# Nanobody variants against a cyanobacterial YcfA family protein

A lone tryptophan, in a loop near the end of the chain, is the most distinctive residue of the site on this target, a YcfA family protein from Cyanophyceae. The site also takes in helices and strands that mix hydrophobic and charged side chains. The binder was a nanobody (VHH) of 118 residues.

Target sequence: MGKLSKLVKYLLSRPPEARFEEISYVLEAFGYQETRVRGSHHAFENEQGEVIIIPKKGGKKVKRTYIEETIRLLDLENWQDEN

Starting binder: EVQLVESGGGVVQPGGSLRLSCAASGFTISSYVMYWYRQAAGIERELIATIVVIGKTRYVDSVKGRFTISRDNSENTMYLQMNSLRAEDTGLYYCARSDYGYSGPDYWGQGTLVTVSS

Co-folded model of the target and the binder:
Amino acid sequence: MGKLSKLVKYLLSRPPEARFEEISYVLEAFGYQETRVRGSHHAFENEQGEVIIIPKKGGKKVKRTYIEETIRLLDLENWQDEN
Amino acid sequence: EVQLVESGGGVVQPGGSLRLSCAASGFTISSYVMYWYRQAAGIERELIATIVVIGKTRYVDSVKGRFTISRDNSENTMYLQMNSLRAEDTGLYYCARSDYGYSGPDYWGQGTLVTVSS
């Protein structure tokens, strides 16, 4: 199981918190890139201009609410690793 | 040890084609966002193409429609197919990888030289 598949499985378990780097990696794997930081709020944007804002708790963590937003945005429940 | 080795550069006439290769070792190329950059003499490196983990690709406008980034996971190698080459495409071409994805690349190859001359 590759790195992306392991992280997707982890996020789908809907943990109370995840590391910001884990959310960032998954978002970037799906074509989002961090474009703005305002305080604790990190904005990620894809080529179509779709934006998600990920608040960073304690400088390191992302709460479950935003894990769930990421799952919905990327449709992770229906994603399959094609290799 | 992470290593990236570019090859396939050379001298070509305007309108010609080249295919660059980036052989990766020490990591699985399909697990990271991968990039091609280029650098003309006296200028900073320019990002020109991206392939993200799920396989989506992105290009800057100056190469869009002429260049194609791809990868072969069985060979752990990324490619840049360059068509309709122009004099302004001359430069040193680098492949690159980021660790975390929120900053510029952390690993670079040594580059392969492409010269487009009339």
């Amino acid at each position: 199981m590759g790195k992306l598949s392991k992280l997707v499985k982890y996020l789908l378990s809907r943990p109370p918190e995840a590391r910001f780097e884990e959310i960032s990696y998954v978002l970037e794997a799906f074509g989002y890139q961090e474009t703005r930081v305002r305080g604790s709020h990190h904005a990620f944007e894809n080529e179509q201009g779709e934006v998600i804002i990920i608040p960073k708790k304690g400088g390191k963590k992302v709460k479950r609410t935003y894990i769930e937003e990421t799952i919905r945005l990327l449709d992770l429940e229906n994603w399959q690793d094609e290799n | 040890e992470v290593q990236l080795v570019e090859s396939g550069g050379g001298v070509v006439q305007p309108g010609g084609s080249l295919r660059l290769s980036c052989a990766a070792s020490g990591f699985t190329i399909s697990s990271y966002v991968m990039y091609w950059y280029r650098q003309a003499a006296g200028i900073e490196r320019e990002l020109i193409a991206t392939i993200v983990v799920i396989g989506k690709t992105r290009y800057v406008d100056s190469v869009k429609g002429r260049f194609t980034i791809s990868r072969d996971n069985s060979e752990n190698t990324m490619y840049l197919q360059m068509n309709s080459l122009r004099a302004e495409d001359t430069g040193l071409y680098y492949c690159a990888r980021s660790d975390y994805g929120y900053s510029g690349p952390d690993y670079w190859g040594q580059g392969t030289l492409v010269t487009v001359s009339s």

Every structure here was predicted, and every effect on binding was judged by computer from the modelled interface rather than measured. Each variant was made from the best design so far, called the parent, and compared with it. Residues are numbered sequentially along each chain, not by an antibody scheme.

## 1. Y32V

With Y32V, predicted binding suffered. In the parent, Y32 of the binder's CDR1 only grazed target K3, yet the valine variant could not be placed reliably. So faint a contact hardly explains the loss; the ring may have supported the binder's own loops. Tyrosine stayed.

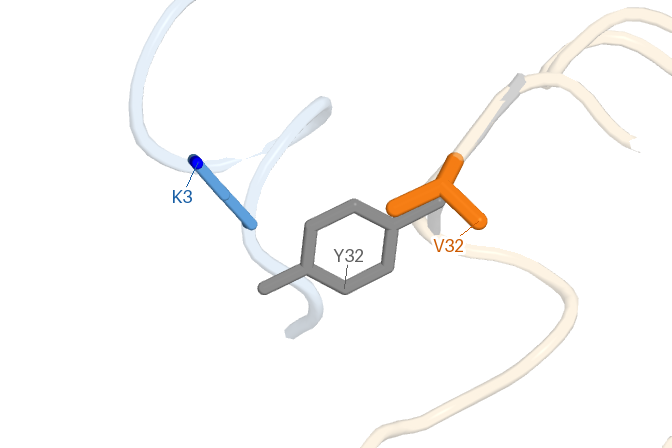
Y32V beside target K3, with the old side chain in gray, the new one in orange and the target in blue. Dashes in these pictures mark polar contacts in a single prediction; the discussion ignores those that don't recur across predictions.

## 2. S31D

With S31D introduced, the computed affinity rose sharply. Serine in CDR1 had offered only a backbone hydrogen bond to target Y25. Aspartate kept it, packed against target K3 and hydrogen-bonded to that lysine's backbone. A short acidic side chain probably suits this spot, where a positive residue begins a helix. This variant became the parent.

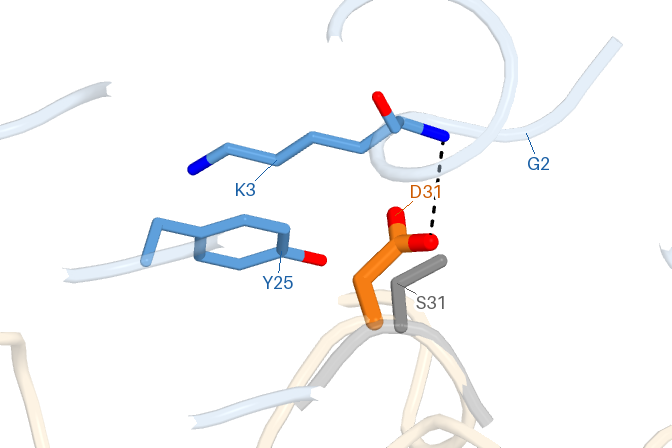
S31D with target G2, K3 and Y25.

## 3. Y100W

With Y100W, the binder was expected to bind far less tightly. The CDR3 tyrosine had hydrogen-bonded to target K3 and rested against K3 and Y25, whereas tryptophan lay against target E21 and S24. The larger ring, lacking a hydroxyl, apparently could not take the same seat, and it was discarded.

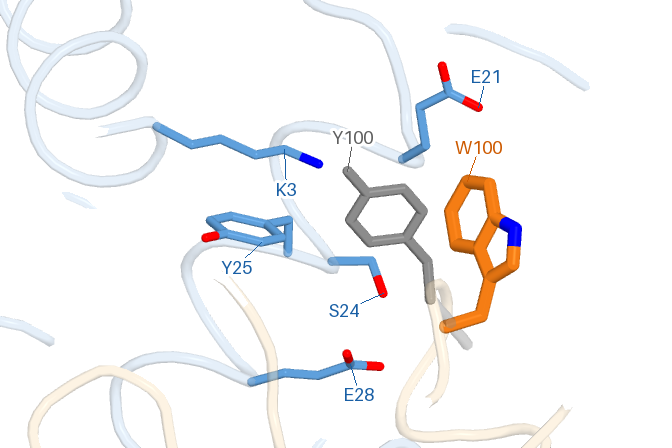
Y100W among target K3, E21, S24, Y25 and E28.

## 4. I54V

What I54V did to predicted binding was essentially nothing. This CDR2 position kept its backbone-to-backbone hydrogen bond with target A29 and its packing against A29 and F30. The shorter valine no longer reached the target's tryptophan, W79, while binder Y100 gained contact with target E21. Touching W79 thus seemed dispensable, but without a gain the parent kept isoleucine.

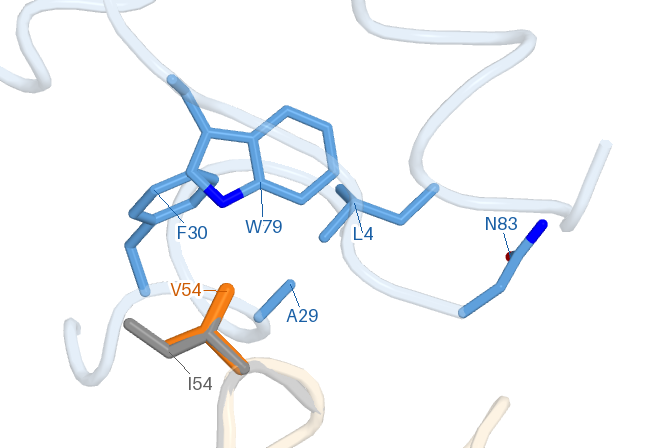
I54V with target L4, A29, F30, W79 and N83.

## 5. R58E

Introducing R58E brought a decline in modelled binding. The CDR2 arginine had hydrogen-bonded to the backbone of target G31 and formed a salt bridge with target E47. Glutamate still touched E47 but lost both bonds and put two negative charges close together, a likely source of repulsion. Arginine was retained.

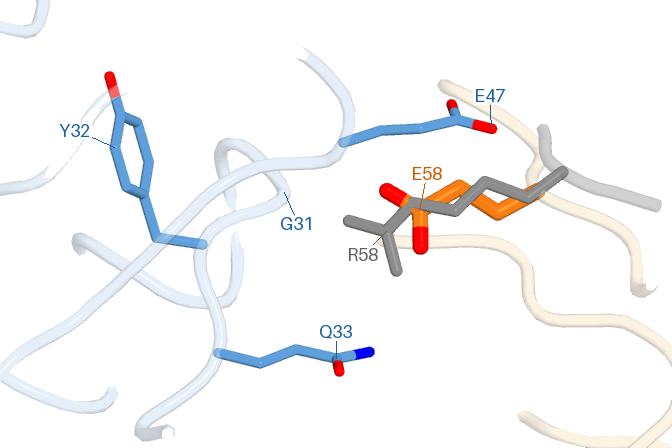
R58E near target G31, Y32, Q33 and E47.

## 6. Y102I

In the Y102I variant, the predicted bond with the target was about as strong as in the parent. The CDR3 tyrosine had leaned on target E34, while isoleucine merely brushed target E28. The ring's contact therefore appeared to be worth little. The parent was unchanged.

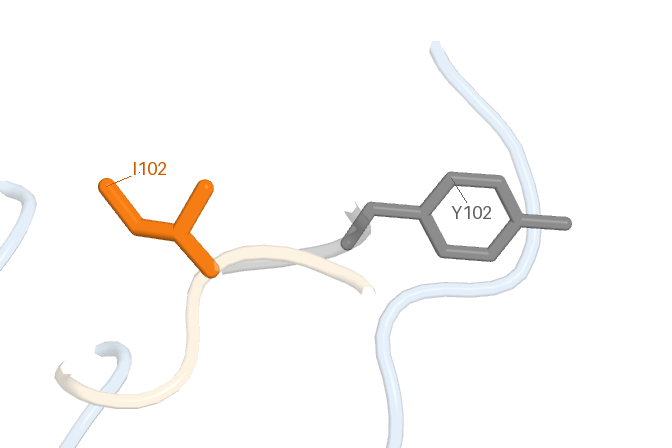
Y102I, with the old binder laid onto the new pose and no target residue close enough to draw.

## 7. D31E and R58G

When D31E and R58G were combined, computed binding suffered. In CDR1, glutamate kept the contacts with target K3 and Y25 except for the hydrogen bond to the K3 backbone. In CDR2, glycine gave up the bond to target G31 and the salt bridge to E47. Either loss could have been responsible, and neither mutation was kept.

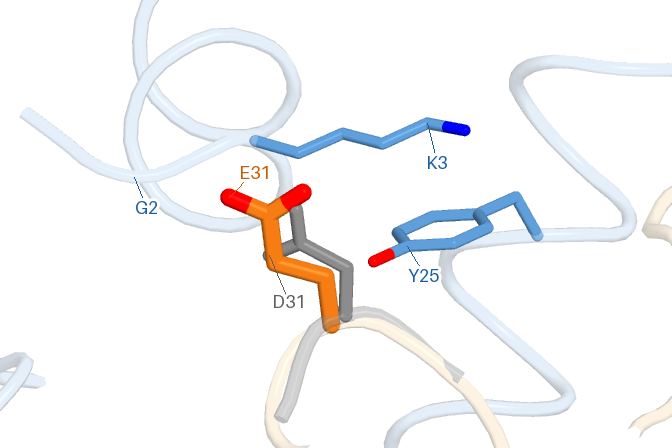
D31E with target G2, K3 and Y25.

## 8. V52T

With V52T in place, the predicted affinity fell. Valine in CDR2 had packed against target A29 and G31. Threonine stayed on A29 and hydrogen-bonded to its backbone but lost G31, and binder R58 gained a hydrogen bond to target Q33. The new bonds may not have repaid the cost of taking a hydroxyl out of water. Valine stayed.

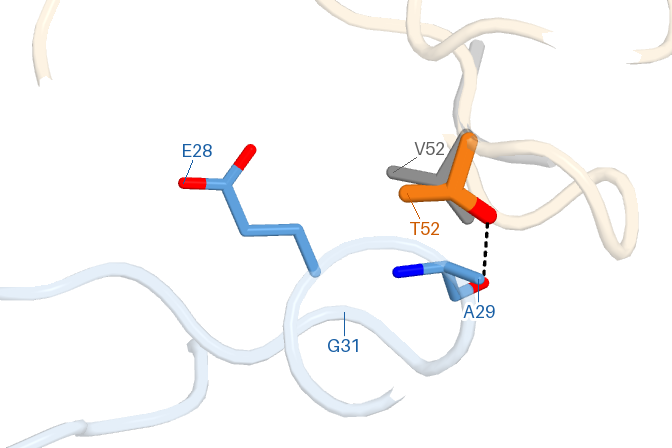
V52T beside target E28, A29 and G31.

## 9. I54L

With I54L, the binder was expected to hold the target much less tightly. Isoleucine had sat against target A29, F30 and W79, but leucine yielded no trustworthy model of the complex. Since valine had been tolerated, this CDR2 position probably needs a side chain that branches at the beta carbon, next to the backbone. Leucine, which branches farther out, was dropped.

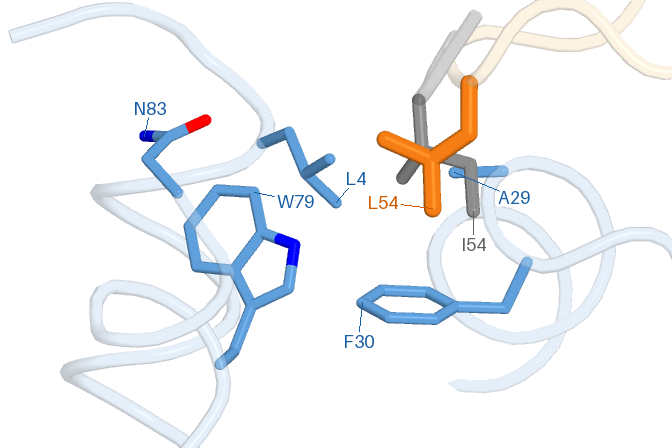
I54L with target L4, A29, F30, W79 and N83.

## 10. D31Y

What D31Y did to modelled binding was reduce it greatly. The backbone hydrogen bond to target Y25 survived, but tyrosine left target K3 for G2, while binder Y100 picked up target E21. A bulky neutral ring seemed a poor substitute for a small acid beside the lysine, and the parent kept D31.

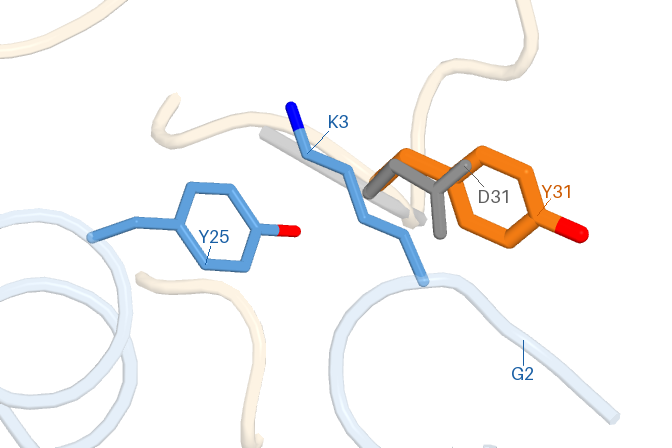
D31Y near target G2, K3 and Y25.

## 11. V53N

Introducing V53N gave a steep decline in predicted binding. The CDR2 valine had nestled against target L4 and A29, and with asparagine the binder's placement became uncertain. A polar amide is presumably ill suited to those two hydrophobic side chains. Valine was retained.

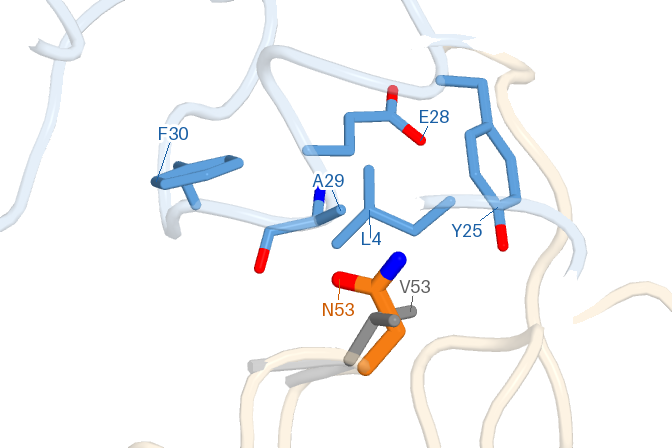
V53N laid onto the earlier design's pose, with target L4, Y25, E28, A29 and F30.

## 12. G101H and Y102F

In the variant with G101H and Y102F, the computed hold on the target roughly matched the parent's. Glycine in CDR3 had skimmed target S24, E28 and E34, and histidine skimmed only E28. Phenylalanine kept the packing on target E34 and added V37, with no evident net benefit. The pair was not carried forward.

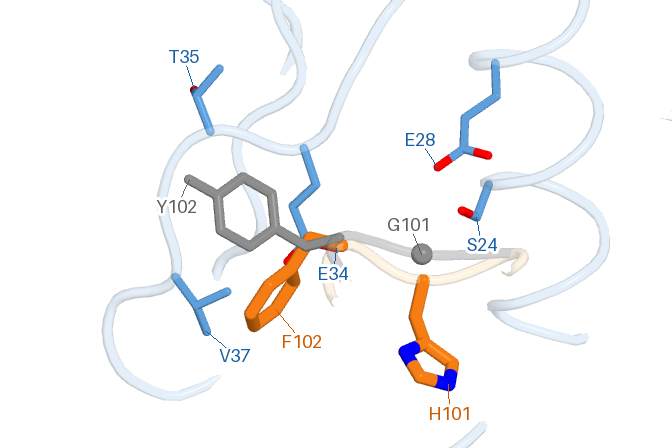
G101H and Y102F with target S24, E28, E34, T35 and V37.

## 13. V52T and G101S

With V52T and G101S together, predicted binding suffered badly. Threonine again traded contact with target G31 for a hydrogen bond to the A29 backbone, and serine found no lasting partner. New hydrogen bonds ran from binder Y35 and S98 to target E28, and from the binder's Y100 backbone to target S24, yet did not rescue the design. V52T alone had cost less, suggesting that serine added to the damage. Both were discarded.

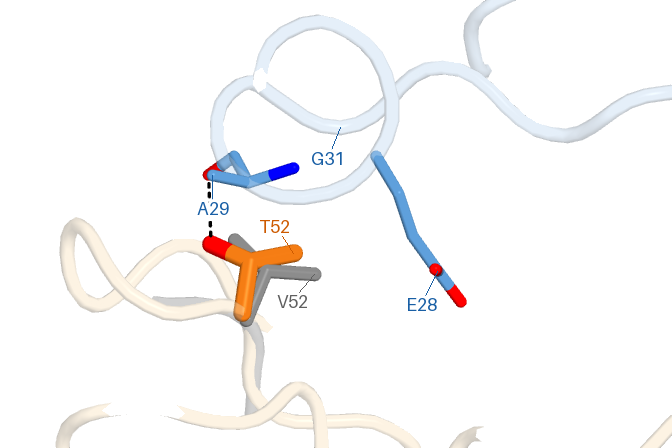
V52T near target E28, A29 and G31.

## 14. D106Q

With D106Q introduced, the modelled affinity rose. Neither residue at this CDR3 position made steady contact with the target, although binder Y100 gained packing against target E21. The contacts do not readily explain the gain; removing a negative charge may have eased the approach to a glutamate-rich site. This variant, carrying S31D and D106Q, became the parent.

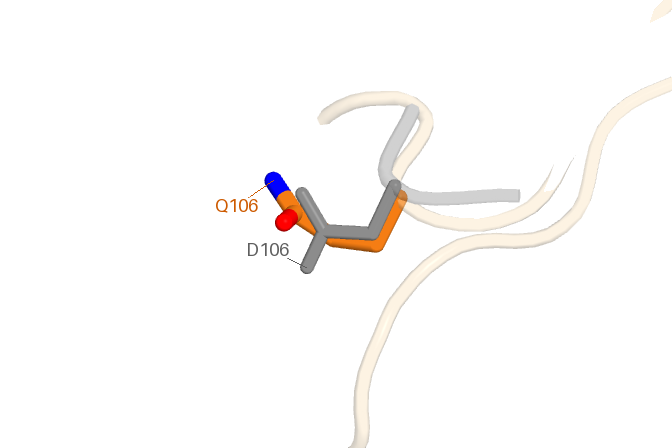
D106Q, with no target residue close enough to draw.

## 15. Y102H

With Y102H, the binder was expected to bind about as tightly as before. In this parent the tyrosine only brushed target E28, and histidine did likewise. The position again seemed tolerant, probably because so little of it met the target. The parent stood.

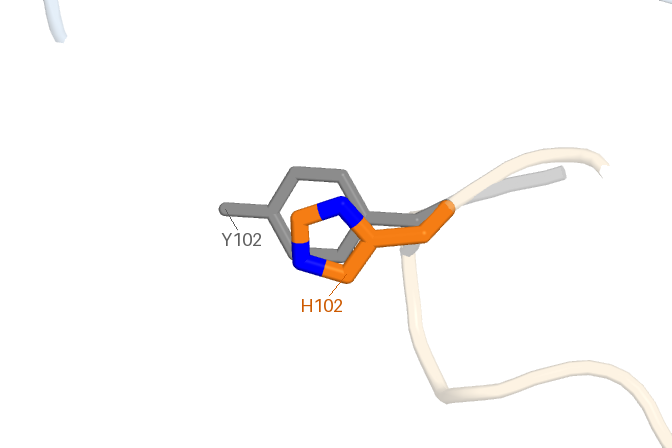
Y102H, with no target residue near enough to be shown.

## 16. V53W and S103H

What V53W and S103H did to computed binding was cut it severely. Binder V53 had packed against target L4 and A29, and S103 in CDR3 had lightly touched target E28; the variant could not be positioned with confidence. Tryptophan may have been too large for the valine's place, but the mutations were not tested separately. Neither was kept.

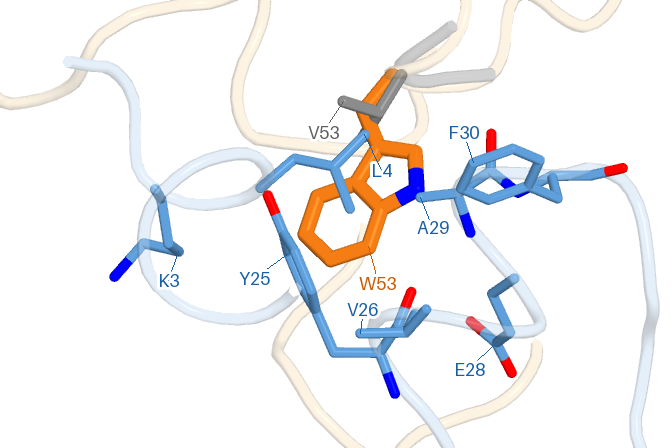
V53W laid onto the earlier design's pose, with target K3, L4, Y25, V26, E28, A29 and F30.

## 17. D31V

Introducing D31V led to a decline in predicted binding. In this parent, aspartate packed against target K3 and made a backbone hydrogen bond to Y25, and valine did both too, so the contacts leave the result unexplained. Lost attraction to the lysine would fit the poorer showing of serine and tyrosine as well. Aspartate stayed.

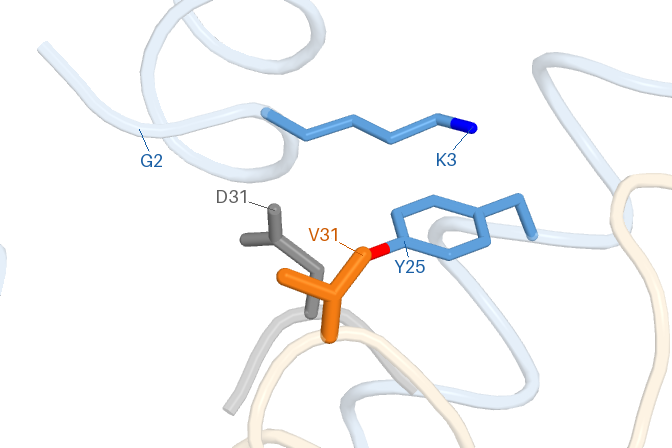
D31V beside target G2, K3 and Y25.

## 18. G101V and Y102A

In the variant with G101V and Y102A, the modelled bond with the target was stronger than in the parent. Both CDR3 positions had been marginal. Now V101 packed against target E28 and Q33 and made a backbone hydrogen bond to E28, while A102 rested on target E34. Binder Y100 moved from target K3 and E21 to E28 and E34, hydrogen-bonding to the latter, and binder V33 lost contact with E28. The loop seemed to have found a better seat, though neither mutation can be credited alone. Both passed into the new parent.

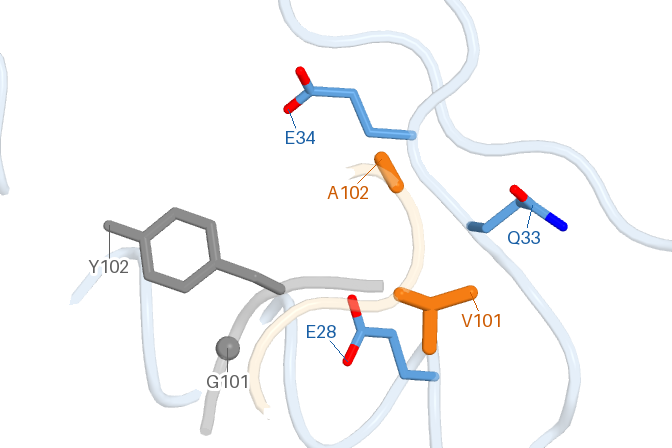
G101V and Y102A with target E28, Q33 and E34, the old binder laid onto the new pose.

## 19. V101K

With V101K, predicted binding suffered heavily. Lysine lost the valine's hold on target E28 and Q33 and only grazed E21. Binder Y100 left target E28 and E34 for E21 and Y25, and binder V33 returned to E28. Despite the nearby acids, a long, charged side chain apparently could not sustain the loop's new arrangement. Valine was retained.

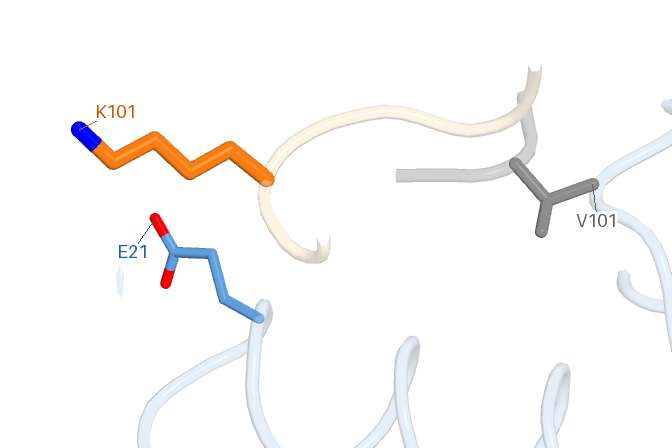
V101K with target E21, the old binder laid onto the new pose.

## The final design

The best design was variant 18, carrying S31D, G101V, Y102A and D106Q. Its predicted binding was far better than that of the start, and its interface was modelled with confidence.

Final binder: EVQLVESGGGVVQPGGSLRLSCAASGFTISDYVMYWYRQAAGIERELIATIVVIGKTRYVDSVKGRFTISRDNSENTMYLQMNSLRAEDTGLYYCARSDYVASGPQYWGQGTLVTVSS

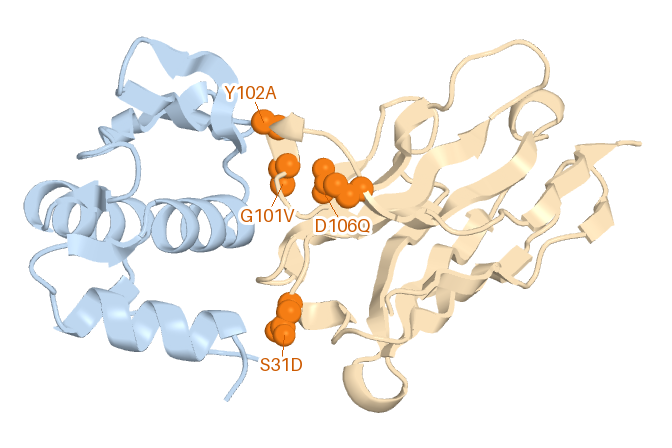
The whole final complex, with the target in pale blue, the binder in pale orange and the side chains that differ from the start as orange spheres.

## What this target wants from a binder

The predictions favor compact hydrophobic side chains in CDR2, set against target L4, A29, F30 and G31: valine at binder positions 52 and 53, and isoleucine or valine at 54. They also favor complementary charges on either side, with binder D31 beside target K3 and binder R58 paired with target E47.

In CDR3, they favor tyrosine at 100 followed by valine and alanine together, covering target E28, Q33 and E34. Binder position 102 accepted several side chains in earlier parents, and at 106, away from direct contact, neutral glutamine was preferred to aspartate.

The binder changes to avoid, by these predictions, are polar residues at 52 or 53, leucine at 54, an acid at 58, neutral replacements at 31, valine at 32, tryptophan at 100, lysine at 101 and possibly bulk at 53. Added hydrogen bonds did not make up for disturbing the close hydrophobic fit of CDR2.